# Side-chain replacements in a nanobody against a DUF2218 protein

The target is a DUF2218 domain-containing protein from Gammaproteobacteria.

Target sequence: MTLSATAHVVTATPARYINRLCKHFAHRVPVSHDEQQGRIEFDLGLGLLRAEGDGLTLAVESATPEGLERLKEIVGSHFVRVAWQEELDLEWSA

Starting nanobody, numbered sequentially rather than by an antibody scheme: QVQLVESGGGLVQAEGSLRLSCLVSGDVPSGYPLGWYRQAPGKQREFVARINDMDETKYADSVRGRFTISKDNSKKTLYLQMGSLQPEDTAVYYCRLRTSGSYWGQGTQVTVSS

Computed backbone of the complex, before any changes:
């Protein structure tokens, strides 16, 4: 059973954030990315980034509720710091 | 838990100055941006200024050159120095700590008379 959560952020520069986030994590875990998508393979599960619509979709997946909440914090905290200039509210669904 | 408490608002004449303070207390995670927002009667809350953990700043165009955001980490306090105040600056001013969610203060009223 895989639990998941997603958040969408309006931004004109989704590819920039995919690159910045993926490069940050690539020093610690397996990562692949291009301008449209990112995949980060954490011990606790998966982080996914996708340029779509009017911005960027962030997704996390884990086998446990505890892992899911941890990944929301790991991915969310780094995104908020990188995107400090953006006016945003990061809202996770599920 | 994190608490944000604004102070320093009041009534001031046009062209006057005020300094707002926001005390950030509780179990505060480091590294997140802090900011000021304002809401005039009947209007949506709007961005005023933001500062990150590297002291880089961003301002709304309407306040650039007149307002200065700063922080004092030893006092856990965010500041907004407001100069050349005009009646259109009248609003309730809020501070915000933006984590992966958000924390907001209760607001402090600033009223600028002509």
């Amino acid at each position: 059973m895989t639990l998941s959560a997603t958040a969408h952020v309006v931004t004109a520069t989704p590819a920039r954030y995919i690159n910045r986030l993926c490069k940050h994590f690539a020093h610690r875990v397996p990562v692949s990315h291009d301008e449209q998508q990112g995949r980060i393979e954490f011990d606790l599960g998966l982080g996914l980034l996708r340029a779509e619509g009017d911005g960027l979709t962030l997704a996390v997946e884990s086998a446990t509720p505890e892992g899911l909440e941890r990944l929301k914090e790991i991915v969310g905290s780094h995104f908020v710091r990188v995107a400090w200039q953006e006016e945003l509210d990061l809202e996770w669904s599920a | 838990q994190v608490q944000l408490v604004e102070s320093g608002g009041g009534l001031v004449q046009a062209e006057g100055s005020l300094r707002l303070s926001c005390l950030v207390s509780g179990d505060v995670p480091s590294g997140y941006p802090l900011g000021w927002y304002r809401q005039a009667p009947g209007k949506q809350r709007e961005f005023v200024a933001r500062i990150n953990d590297m002291d880089e700043t961003k301002y709304a165009d309407s306040v650039r050159g007149r307002f200065t955001i700063s922080k004092d980490n030893s006092k856990k306090t965010l500041y907004l120095q407001m100069g050349s105040l005009q009646p259109e600056d009248t609003a309730v001013y809020y501070c915000r700590l933006r984590t992966s969610g958000s924390y907001w203060g209760q607001g402090t009223q600033v009223t600028v008379s002509s």

However believable they seem, all structures and binding effects here are computed, not measured.

Design 1. K58S shortens a CDR2 lysine that lies against the target's Trp84 and Gln85 and hydrogen-bonds to the Gln85 backbone. The calculation disfavors it, and the starting nanobody remains the parent. No reliable binding geometry emerges, possibly because serine cannot reach this target loop.

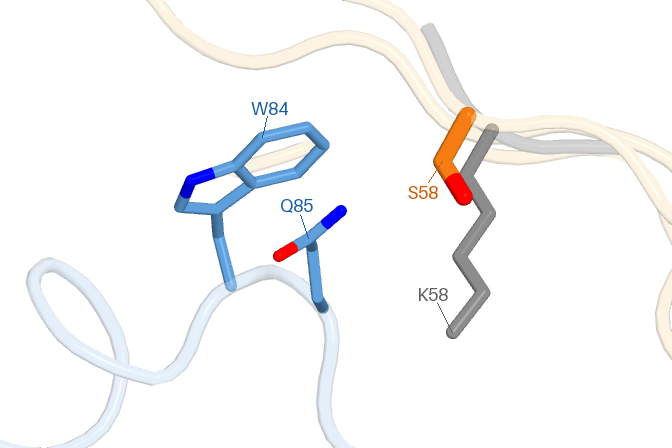
K58S beside target Trp84 and Gln85, with the old side chain gray, the new one orange and the target blue. Throughout, dashed lines are the polar contacts of just the one model drawn; the text counts only contacts that most of the models share.

Design 2. R98W replaces a CDR3 arginine that touches target Leu88 and hydrogen-bonds to the backbone of Ala83, Trp84 and Glu86. This is disfavored by the calculation. The complex cannot be modelled with confidence, but tryptophan seems unlikely to reproduce arginine's fan of hydrogen bonds.

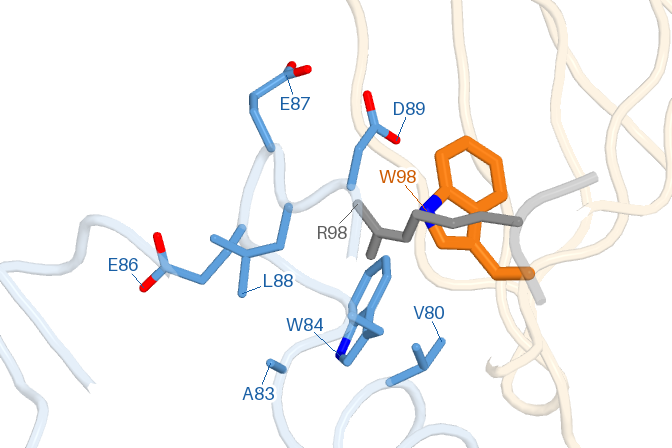
R98W near target Ala83, Trp84, Glu86 and Leu88.

Design 3. P33V/M54D changes Pro33 in CDR1, which rests on target Val80 and Trp84, and Met54 in CDR2, which has no lasting contact. The calculation favors the pair, which becomes the parent. Val33 keeps the Trp84 contact, while Asp54 and its neighbor Asp53 form salt bridges to target Arg81. Binder Pro29 and Ser100 settle against Glu73, as Ser30, Tyr32 and Arg50 each give up a contact. Charge pairing is a plausible cause, though neither replacement is tested alone.

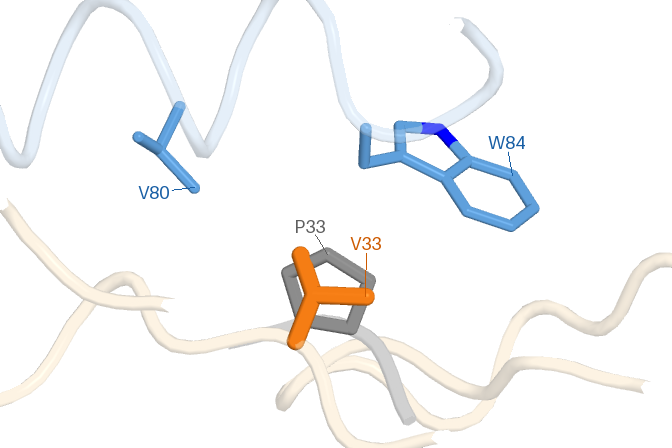
P33V with target Val80 and Trp84.

Design 4. G31P replaces a CDR1 glycine that only grazes target Ser77, Val80 and Arg81. It is strongly favored by the calculation and is carried forward as the parent. Pro31 nestles against Ser77, His78 and Arg81 on the target helix. Binder Asn52 and Glu56 now engage Arg81 and Arg98 pairs with Asp89, although Ser100 loses its hydrogen bond to Glu73. The ring probably both fills a gap and stiffens the loop.

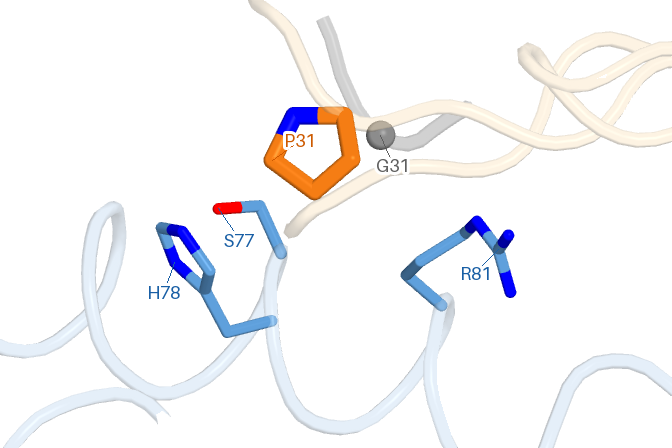
G31P against target Ser77, His78 and Arg81.

Design 5. R98W is made in the current parent, where Arg98 touches target Val80, hydrogen-bonds to the Leu88 backbone and pairs with Asp89. The calculation strongly disfavors it. Trp98 retains only the Val80 contact, and an added hydrogen bond from binder Arg50 to the Trp84 backbone does not compensate. This acidic loop, with its accessible backbone, appears to need a flexible, positive hydrogen-bond donor.

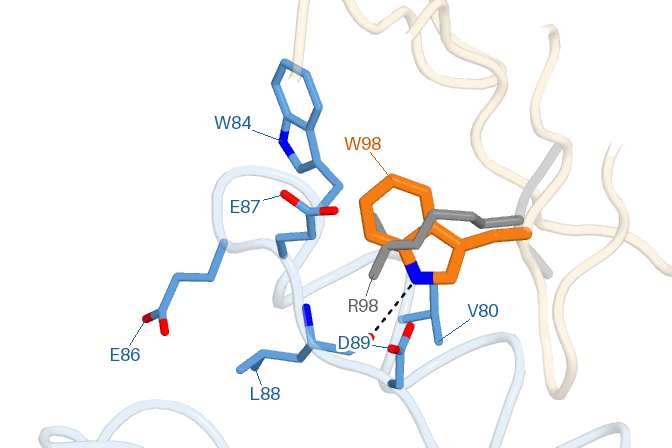
R98W among target Val80, Leu88 and Asp89.

Design 6. P31S/S100A alters Pro31, which meets target Ser77, His78 and Arg81, and Ser100 in CDR3, which meets Glu73, Gly76 and Ser77. The combination is disfavored by the calculation. Ala100 preserves its contacts and binder Asp53 leans on Arg81, but Ser31 no longer reaches His78. Losing the ring may be the cost, although the two effects cannot be separated.

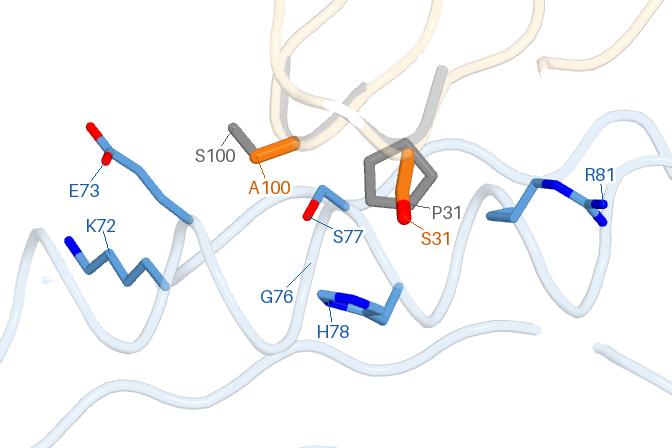
P31S/S100A along target Glu73, Gly76, Ser77, His78 and Arg81.

Design 7. N52K/T99S replaces Asn52 in CDR2, which touches target Arg81 and Trp84, and Thr99 in CDR3, which brushes Gly76, Ser77 and Val80. The calculation comes out strongly against the pair. It yields no dependable complex. A long, positive lysine beside Arg81 could crowd and repel it, but Ser99 may also contribute.

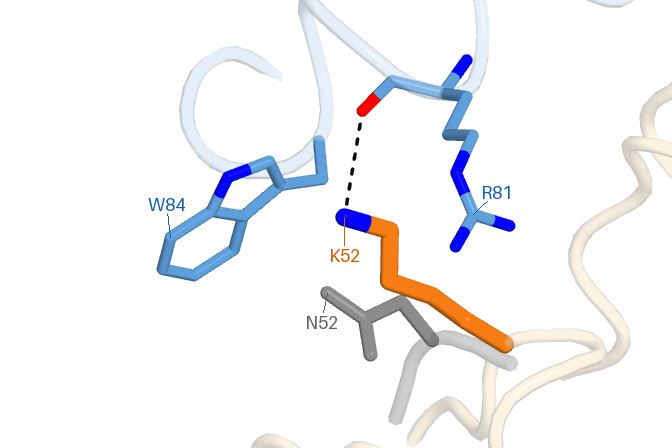
N52K near target Arg81 and Trp84.

Design 8. N52S alone trims the asparagine that contacts target Arg81 and Trp84. This too is disfavored by the calculation. Ser52 still touches Arg81 but falls short of Trp84, suggesting that the position needs enough length to span both.

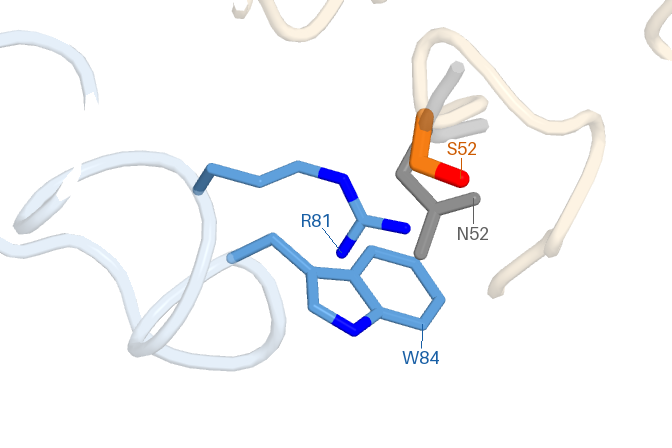
N52S with target Arg81 and Trp84.

Design 9. R50F removes a CDR2 arginine that lies on target Trp84, hydrogen-bonds to the Gln85 backbone and forms a salt bridge with Glu87. The calculation disfavors the replacement. Phe50 touches Trp84 and Glu87 but supplies neither polar bond, and binder Arg98 lets go of Asp89. Nonpolar contact is apparently a poor substitute beside a carboxylate.

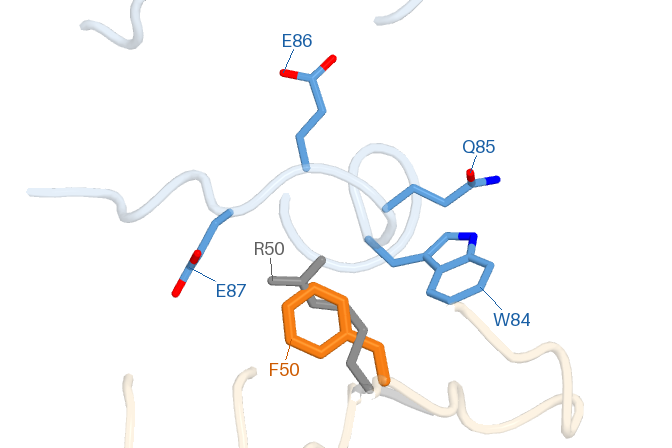
R50F beside target Trp84, Gln85 and Glu87.

Design 10. Y32S/D53E changes Tyr32 in CDR1, which skims target Arg81, and Asp53 in CDR2, which forms a salt bridge with it. Together they are disfavored by the calculation. Neither new residue holds a contact, and binder Asn52 and Glu56 also leave Arg81. Arg98 trades its Asp89 salt bridge for a hydrogen bond to the Trp84 backbone. Either replacement could have unsettled the cluster around Arg81.

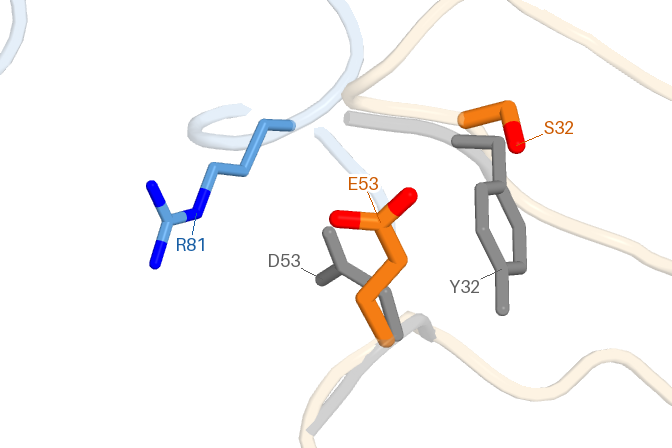
Y32S/D53E around target Arg81.

Design 11. S100K lengthens the serine lying against target Glu73, Gly76 and Ser77. The calculation strongly disfavors it. No trustworthy arrangement of the two proteins results. Although Glu73 offers an opposite charge, the close approach to the helix at Gly76 probably leaves too little room for lysine.

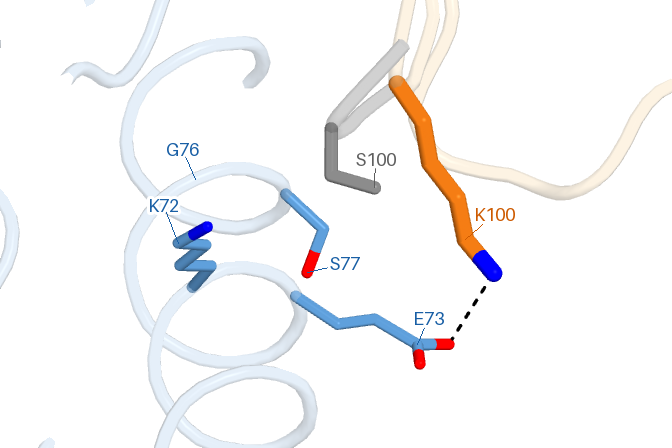
S100K near target Glu73, Gly76 and Ser77.

Design 12. D54L exchanges the aspartate paired with target Arg81 for a hydrophobic residue of similar size. It is heavily disfavored by the calculation. Leu54 hardly reaches Arg81, binder Asn52 and Glu56 disengage from it, and Val33 takes over from Arg98 at target Val80. The charge at position 54 seems to help organize its neighbors.

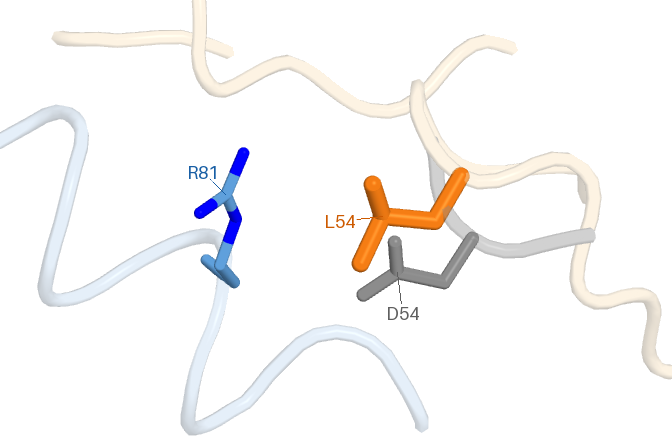
D54L beside target Arg81.

Design 13. D54E keeps the charge that pairs with target Arg81 and adds one methylene. The calculation disfavors it, though less than leucine. The salt bridge survives, and binder Arg50 even gains contacts with Trp84 and Gln85. The contacts do not explain the decline; the shorter aspartate may simply hold its charge in place more easily.

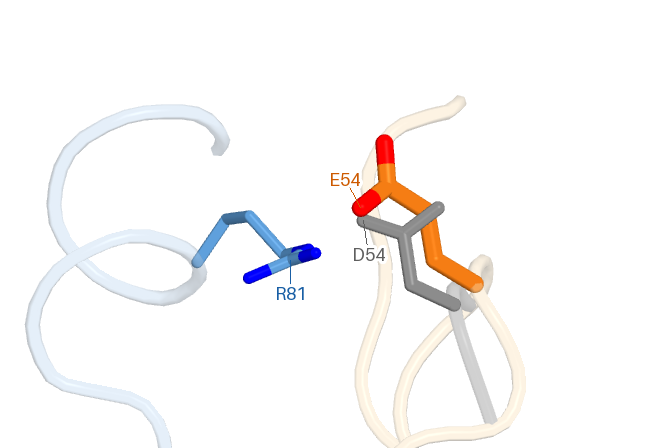
D54E beside target Arg81.

Design 14. T57S removes a methyl group from a CDR2 threonine in marginal contact with target Trp84. The calculation is essentially indifferent, and the parent stays. Ser57 is just as peripheral, so the methyl probably contributes little.

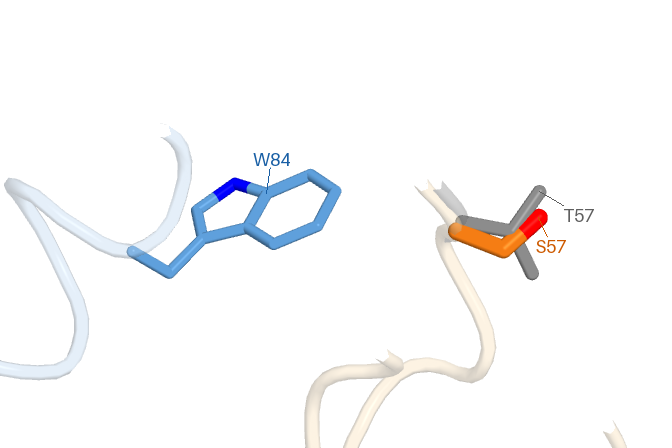
T57S near target Trp84.

Design 15. N52W puts a large aromatic ring in place of the asparagine touching target Arg81 and Trp84. This design is strongly disfavored by the calculation. Its placement on the target is uncertain. Taken with the serine and lysine designs, it suggests a snug site sized for asparagine.

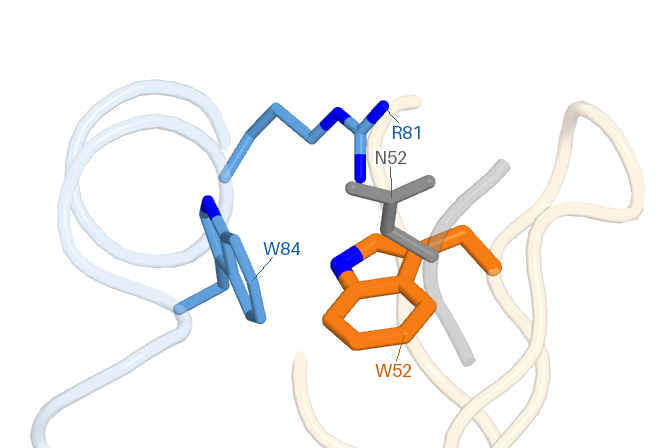
N52W with target Arg81 and Trp84.

Design 16. P31L replaces the ring resting on target Ser77, His78 and Arg81 with a branched side chain. The calculation disfavors the change. Leu31 loses Ser77, while binder Asp53 gains contact with Arg81 and Ser100 hydrogen-bonds to Glu73. Like serine, leucine touches only two of the three residues, so proline's shape and rigidity probably matter more than hydrophobicity.

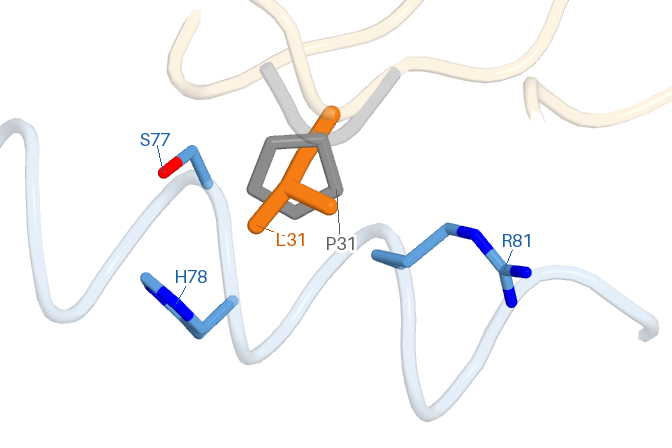
P31L against target Ser77, His78 and Arg81.

Design 17. E56G/G101R changes Glu56 in CDR2, which pairs with target Arg81 and touches Trp84, and Gly101 in CDR3, which has no persistent contact. The pair is neither favored nor disfavored by the calculation, so the parent is kept. Gly56 only grazes Trp84, Arg101 finds no steady partner, and binder Arg98 loses Asp89. Glu56 may be dispensable while two aspartates remain by Arg81, unless the replacements offset each other.

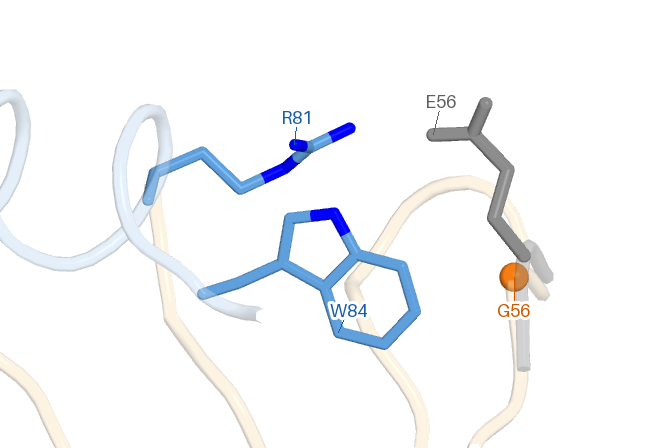
E56G near target Arg81 and Trp84.

Design 18. G101Y gives an aromatic side chain to the same glycine, which has no regular partner on the target. The calculation favors it, and it becomes the parent. Tyr101 hydrogen-bonds to target Glu69 and Lys72 and lies against Trp92. Binder Ser100 also hydrogen-bonds to Trp92, while the Arg98 salt bridge to Asp89 is lost. A ring tipped with a hydroxyl seems well matched to this mixed aromatic and charged patch.

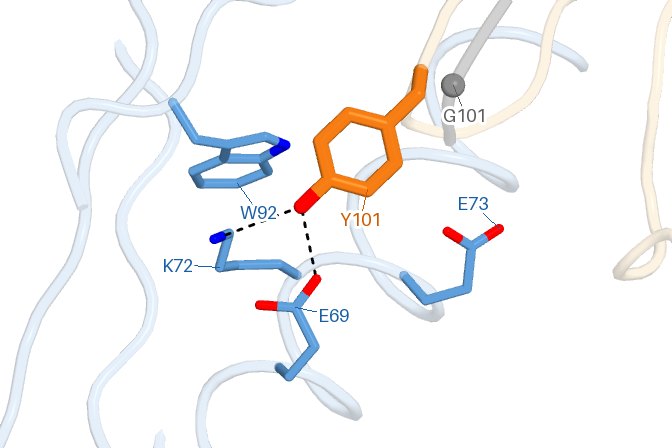
G101Y with target Glu69, Lys72 and Trp92.

The best design overall carries G31P/P33V/M54D/G101Y. The calculation strongly favors it over the starting nanobody and models its interface with confidence.

Final sequence: QVQLVESGGGLVQAEGSLRLSCLVSGDVPSPYVLGWYRQAPGKQREFVARINDDDETKYADSVRGRFTISKDNSKKTLYLQMGSLQPEDTAVYYCRLRTSYSYWGQGTQVTVSS

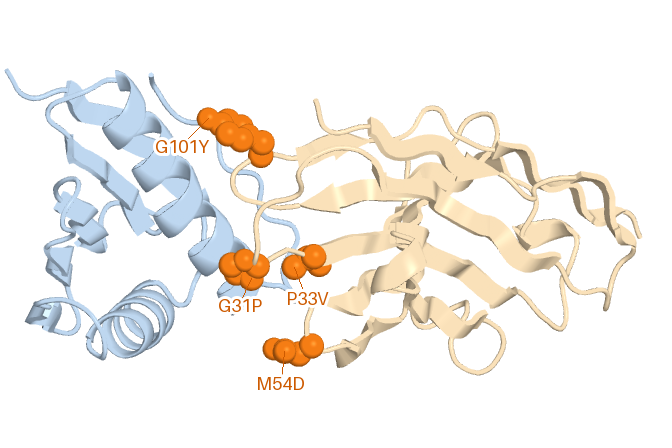
The final complex, with the target pale blue, the binder pale orange and the side chains that differ from the start as orange spheres.

Against this target, the predictions favor a binder that matches each patch in charge and size. At the target helix, they favor a rigid Pro31 on Ser77, His78 and Arg81, and a small residue such as serine at binder position 100, near Gly76. Target Arg81 calls for short acidic partners, Asp54 in particular, alongside Asp53. Binder Asn52 spans Arg81 and Trp84, while Val33 covers Val80 and Trp84.

The target loop from Trp84 to Asp89 suits long, positive donors. Binder Arg50, Lys58 and Arg98 hydrogen-bond to its backbone, Arg50 and Arg96 pair with its carboxylates, and Tyr37 hydrogen-bonds to Glu87. Tyr101 extends the predicted interface to target Glu69, Lys72 and Trp92.

The predictions argue against aromatic replacements for Arg50 or Arg98, shortening Lys58, resizing Asn52, giving up Pro31, lengthening or neutralizing Asp54, and placing lysine at position 100. Binder position 57, and perhaps 56, appears more tolerant.